Q: The target is a bacterial DUF1844 domain-containing protein: MPGGEPNPGEPPPPTFSSLILSLSTQALFTLGEIAESPDAEPQIDLLAGKQLIDLLGVLQEKTSGNLDAGESELMERILYDLRLRFVEIARRSTARPPEN

The starting binder is a nanobody: QVQLVESGGGSVQPGGSLRLSCVVSGYTFEIYYTGWFRQVPGKGLEWVSGIDPEDGSTYYADSVKGRFTISQDNAKNTVYLQMNSLKPEDTAMYYCAAGLTPASYIRFVAYWGKGTQVTVSS

Where do they meet?

A: Structures and outcomes here are computed, so every binding verdict is a prediction rather than a measurement. Numbering runs sequentially along each chain, not by an antibody scheme.

The site combines target helices, including Leu21, Thr25, Leu28 and Asp81, with the loop from Glu33 to Pro38 and the proline-rich N-terminus. The binder's CDR1 lies against the helices, CDR3 reaches both helix and loop, and framework Leu45, Tyr95 and Trp112 meet target Pro38. This design is the first reference.

Q: What happens with S104D and Y111T, both in CDR3?

A: Binder Ser104 grazes target Pro11, while Tyr111 rests against target Glu33 and Ile34. The candidate ranks far worse and has no reliable pose. Losing the ring or adding a charge could each be responsible.

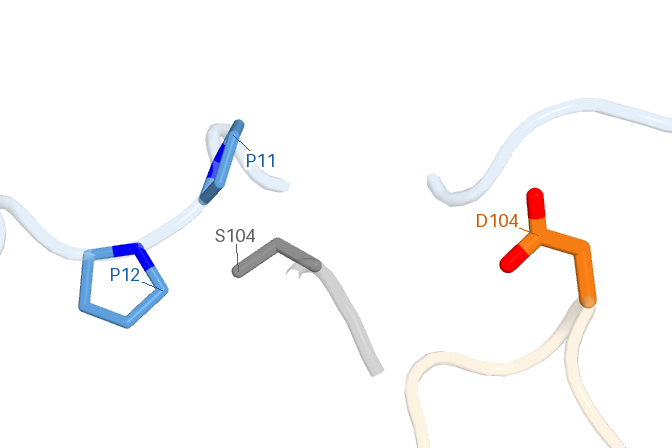
S104D near target Pro11 and Pro12, with the old side chain gray, the new one orange and target residues blue. Throughout, dashed lines are the polar contacts of just the one model drawn; the discussion ignores those that don't recur across predictions.

Q: What about A103P?

A: Ala103, in CDR3, has no consistent target contact. Predicted binding is improved, making this the reference. Pro103 makes no lasting contact either, but the pose shifts: binder Leu100 replaces Tyr32 against target Leu21, and binder Phe29 leaves target Leu28 and Leu82. Proline restricts the backbone, so it may favor a useful loop shape.

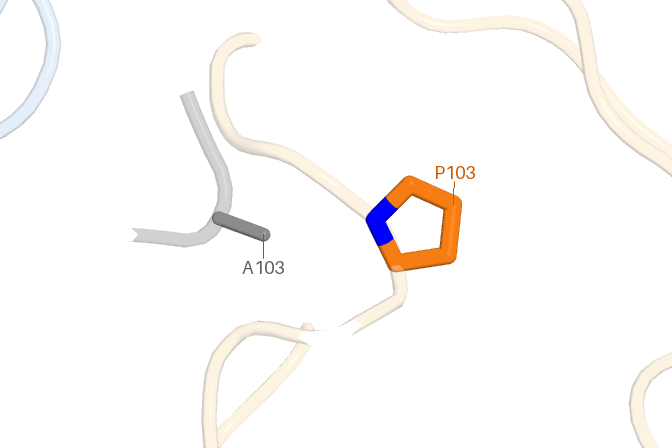
A103P, with no target residue close enough to draw.

Q: And R107Y, A110D and Y111W together?

A: In CDR3, Arg107 forms a salt bridge with target Glu36, Ala110 shares a backbone hydrogen bond with target Ala35, and Tyr111 meets target Glu33 and Ile34. The candidate underperforms badly in silico, with no dependable placement. Removing a positive charge and adding a negative one beside an acidic loop may hurt, though no mutation is isolated.

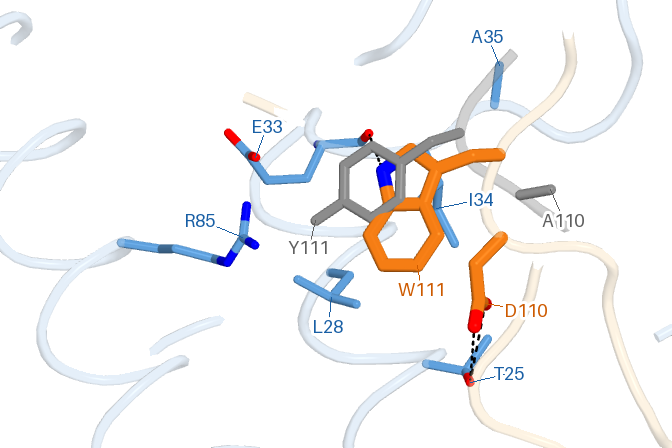
Y111W and A110D near target Leu28, Glu33, Ile34 and Ala35.

Q: How do T28D and E30I fare in CDR1?

A: Binder Thr28 now has no regular partner, and Glu30 only brushes target Arg77. Predicted binding is essentially unchanged, so the reference stays. Asp28 remains unengaged, Ile30 meets target Asp81, and binder Tyr105 gains target Pro12, apparently to little effect.

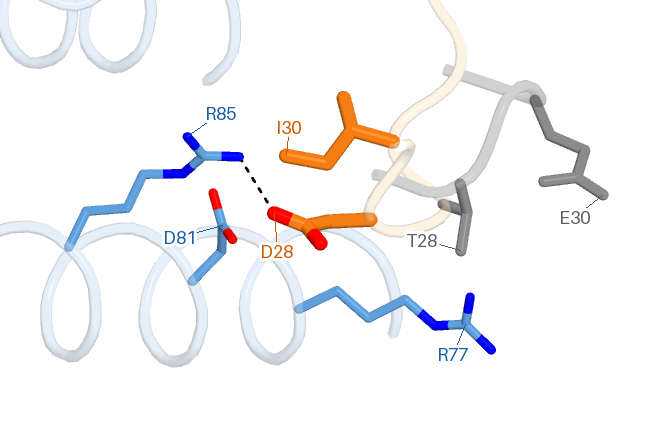
T28D and E30I near target Arg77, Asp81 and Arg85.

Q: What does S104T do?

A: Binder Ser104 skims target Asn7 and Glu10. The candidate ranks about level and is not kept. Thr104 has no persistent contact, suggesting that those light touches matter little.

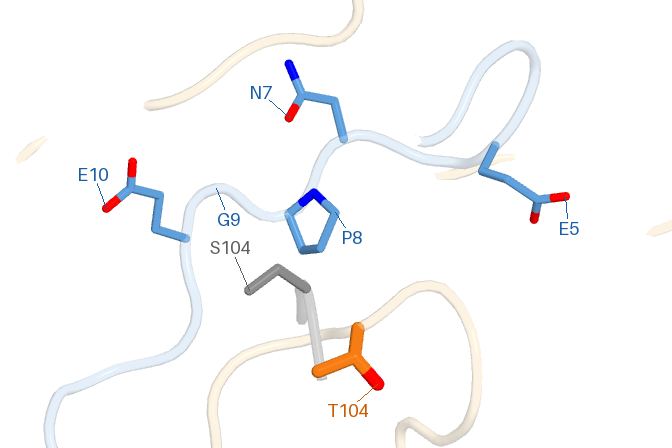
S104T beside the target stretch from Glu5 to Glu10.

Q: What about I31A, F108G and Y111F?

A: Binder Ile31 lightly touches target Arg77 and Ile78, Phe108 grazes target Ala35 and Glu36, and Tyr111 lies on target Glu33 and Ile34. Predicted binding is sharply reduced, and the pose becomes uncertain. All three mutations remove atoms, perhaps costing packing or loop support, but their effects cannot be separated.

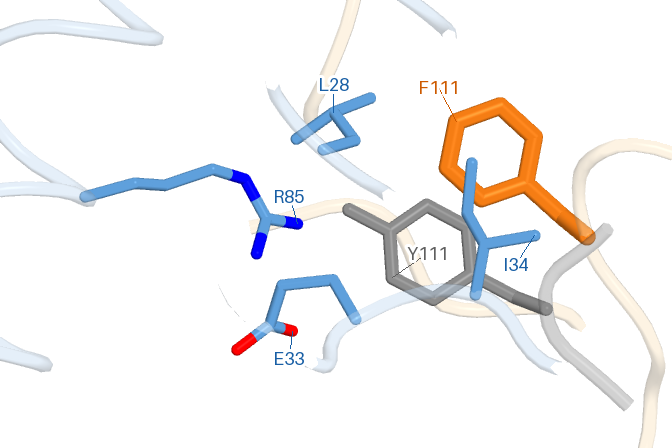
Y111F near target Leu28, Glu33, Ile34 and Arg85.

Q: And V109R?

A: Val109, in CDR3, nestles among target Thr25, Phe29, Ile34, Ala35 and Glu36. The candidate ranks far worse, and no convincing complex emerges. A long, charged arginine probably cannot fit this largely nonpolar niche.

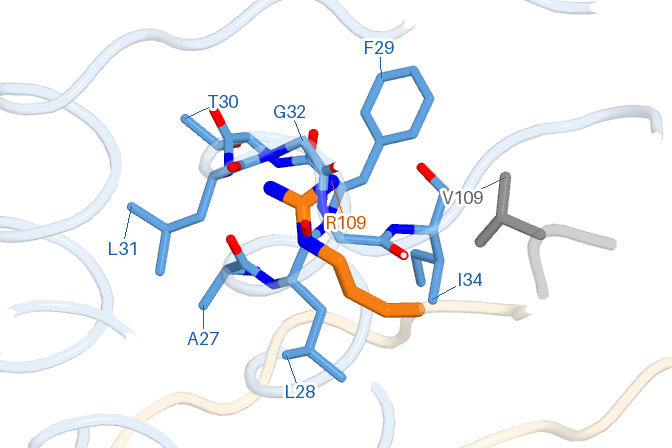
V109R near target Leu28, Phe29, Glu33 and Ile34.

Q: What does Y111M do alone?

A: It replaces the binder ring lying against target Glu33 and Ile34. Predicted binding is greatly reduced, with no settled pose. Methionine is hydrophobic but flexible, so this spot seems to need a broad, rigid side chain, possibly with a hydrogen-bond donor.

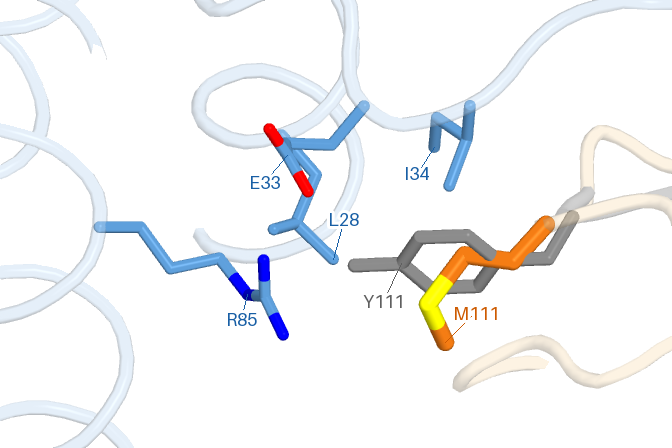
Y111M near target Leu28, Glu33 and Ile34.

Q: How about T28I with Y111A?

A: Binder Thr28 is largely free of the target, whereas Tyr111 covers target Glu33 and Ile34. The pair underperforms heavily in silico and cannot be placed reliably. Given the methionine result, the missing ring is the likelier cause.

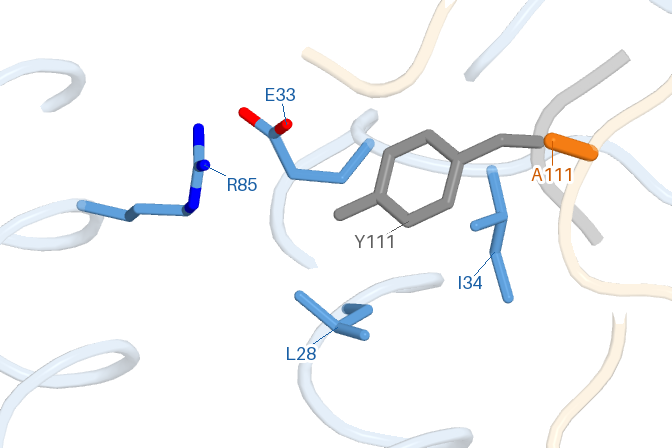
Y111A near target Leu28, Glu33 and Ile34.

Q: And S104L?

A: Binder Ser104 makes only glancing contact with target Asn7 and Glu10. The candidate ranks far worse, leaving the A103P design as the reference. In a shifted pose, Leu104 meets target Leu19, binder Phe29 meets target Ile78, and Tyr111 hydrogen-bonds to target Arg85. Since threonine is tolerated, the bulkier, nonpolar leucine may favor a poorer arrangement despite these new contacts.

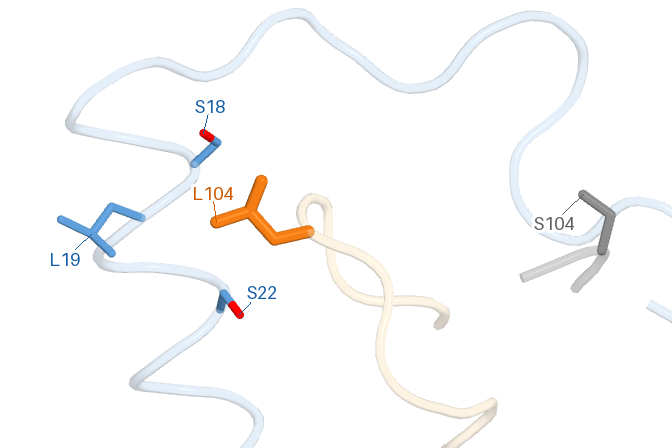
S104L near target Ser18, Leu19 and Ser22.

Q: What comes of E30I with Y111W?

A: Binder Glu30 brushes target Arg77, and Tyr111 leans on target Glu33 and Ile34. The candidate outperforms the reference in silico and replaces it. Trp111 keeps both partners, adds target Leu28, and hydrogen-bonds to Glu33, including its backbone. Ile30 lies against target Leu74 and Arg77, and the pose shifts, bringing binder Phe29 onto target Leu28, Asp81 and Leu82. The larger ring and its NH donor plausibly help, although neither mutation is tested alone.

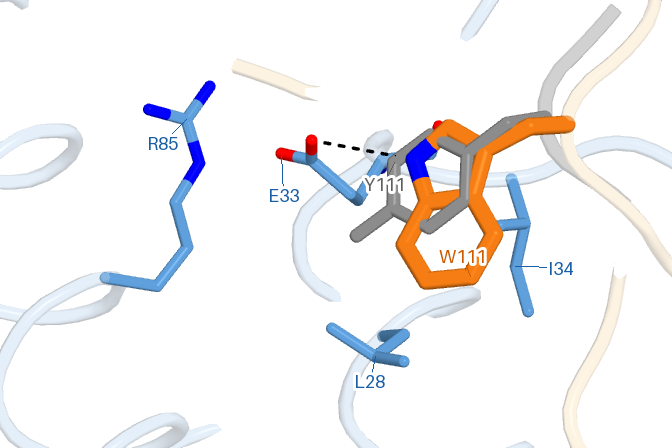
Y111W near target Leu28, Glu33, Ile34 and Arg85.

Q: What about D52N, S104T and W111Y?

A: Asp52, in CDR2, has no stable contact, Ser104 skims the target's N-terminal stretch, and Trp111 engages target Leu28, Glu33 and Ile34. Predicted binding is reduced, so the reference holds. Asn52 and Thr104 engage little, while Tyr111 lacks the Leu28 contact and the hydrogen bonds. Binder Tyr32 and Leu100 also lose target Leu74 and Leu21, respectively. This fits a preference for tryptophan without proving it.

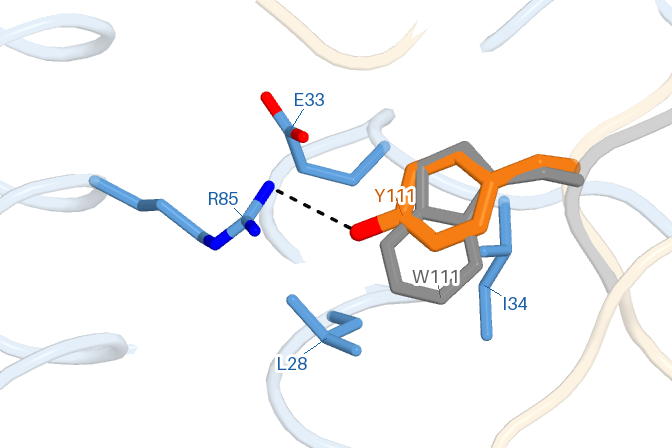
W111Y near target Leu28, Glu33 and Ile34.

Q: And F29E, R107Y and V109M?

A: Binder Phe29 touches target Leu28, Asp81, Leu82 and Arg85. Arg107 pairs with target Glu36, and Val109 occupies the niche by target Phe29 and Ile34. The candidate ranks far worse, its position unresolved. A new negative charge near Asp81, a lost salt bridge or a crowded niche could each contribute.

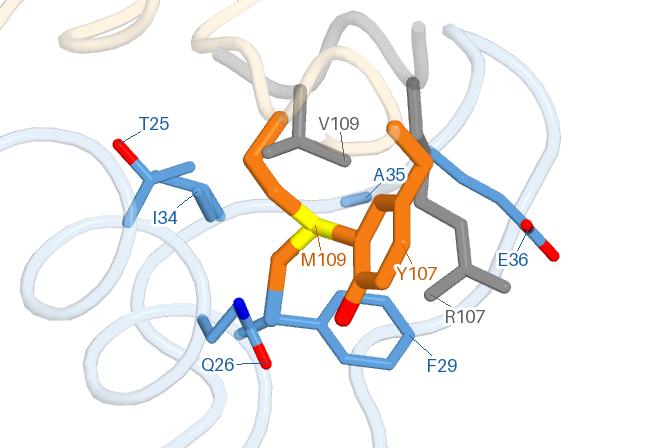
V109M and R107Y near target Thr25, Phe29, Ile34 and Glu36.

Q: How does Y105E fare?

A: Tyr105, in CDR3, rests on target Pro12 and Ser22. Predicted binding is strongly reduced, and no trustworthy pose remains. Aromatic rings stack well against proline, and a charged glutamate probably cannot replace that surface.

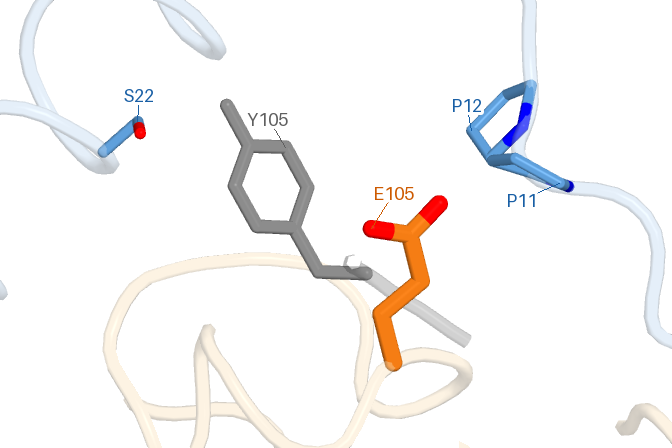
Y105E near target Pro11, Pro12 and Ser22.

Q: What about T101I, I106M and R107G?

A: In CDR3, Thr101 touches target Leu21, Ile106 has no regular partner, and Arg107 makes its salt bridge with target Glu36. The candidate ranks better and becomes the reference. Ile101 spans target Leu21 and Thr25, while Met106 and Gly107 make no sustained contact. Binder Ile30 loses target Leu74 and Arg77, and Tyr105 loses target Pro12. Extra nonpolar surface on the helix or glycine's flexibility may explain the gain. Either way, the salt bridge is dispensable here.

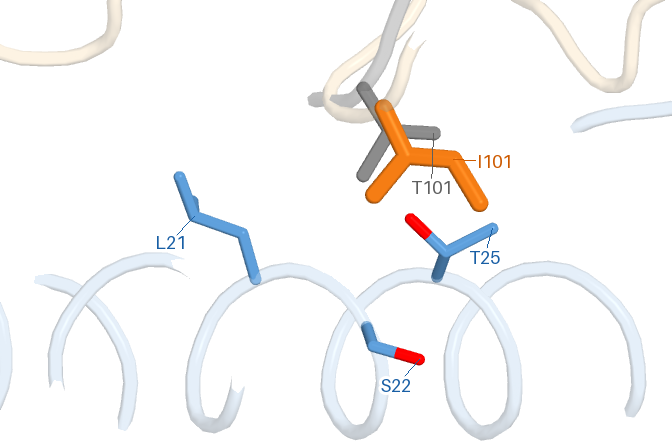
T101I near target Leu21, Ser22 and Thr25.

Q: And E54W with A110F?

A: Glu54, in CDR2, has no lasting target contact, and Ala110 bonds through its backbone to target Ala35. The candidate underperforms in silico and is dropped. Trp54 finds no steady partner and Phe110 keeps the backbone bond, while binder Tyr105 gains target Pro12 and Met106 gains target Ser22 and Thr25. These contacts do not explain the decline.

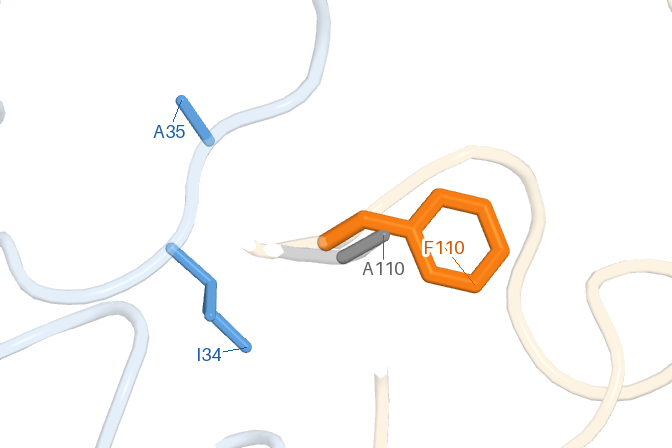
A110F beside target Ile34 and Ala35.

Q: Which design is best overall?

A: The one carrying E30I, T101I, A103P, I106M, R107G and Y111W. It ranks far better than the start, with moderate confidence in its predicted interface.

Its sequence is: QVQLVESGGGSVQPGGSLRLSCVVSGYTFIIYYTGWFRQVPGKGLEWVSGIDPEDGSTYYADSVKGRFTISQDNAKNTVYLQMNSLKPEDTAMYYCAAGLIPPSYMGFVAWWGKGTQVTVSS

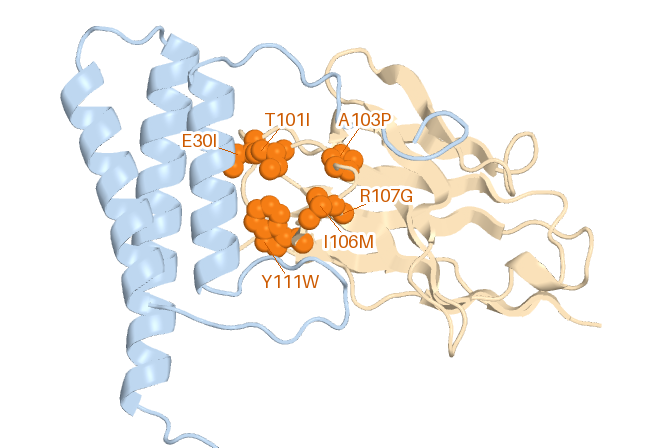
The final complex, with the target pale blue, the binder pale orange and side chains that differ from the start as orange spheres.

Q: What does this target want from a binder?

A: The predictions favor a close hold on the target loop from Glu33 to Pro38. That means compact, nonpolar binder Val109 against target Phe29, Ile34 and Ala35, and a large aromatic at binder position 111, apparently best as tryptophan, reaching target Leu28 and donating a hydrogen bond to Glu33. Binder Ala110 and Trp112 hydrogen-bond to the backbone of target Ala35, while framework Leu45, Tyr95 and Trp112 cover target Pro38, though those three are never varied.

They also favor nonpolar binder Leu100 and Ile101 on the helix around target Leu21, proline at binder position 103, a small polar residue at 104, and tyrosine at 105 facing the target's prolines.

The mutations to avoid in the binder are arginine at 109, glutamate at 105, leucine at 104 and loss of the ring at 111. Extra contacts alone do not guarantee better predicted binding.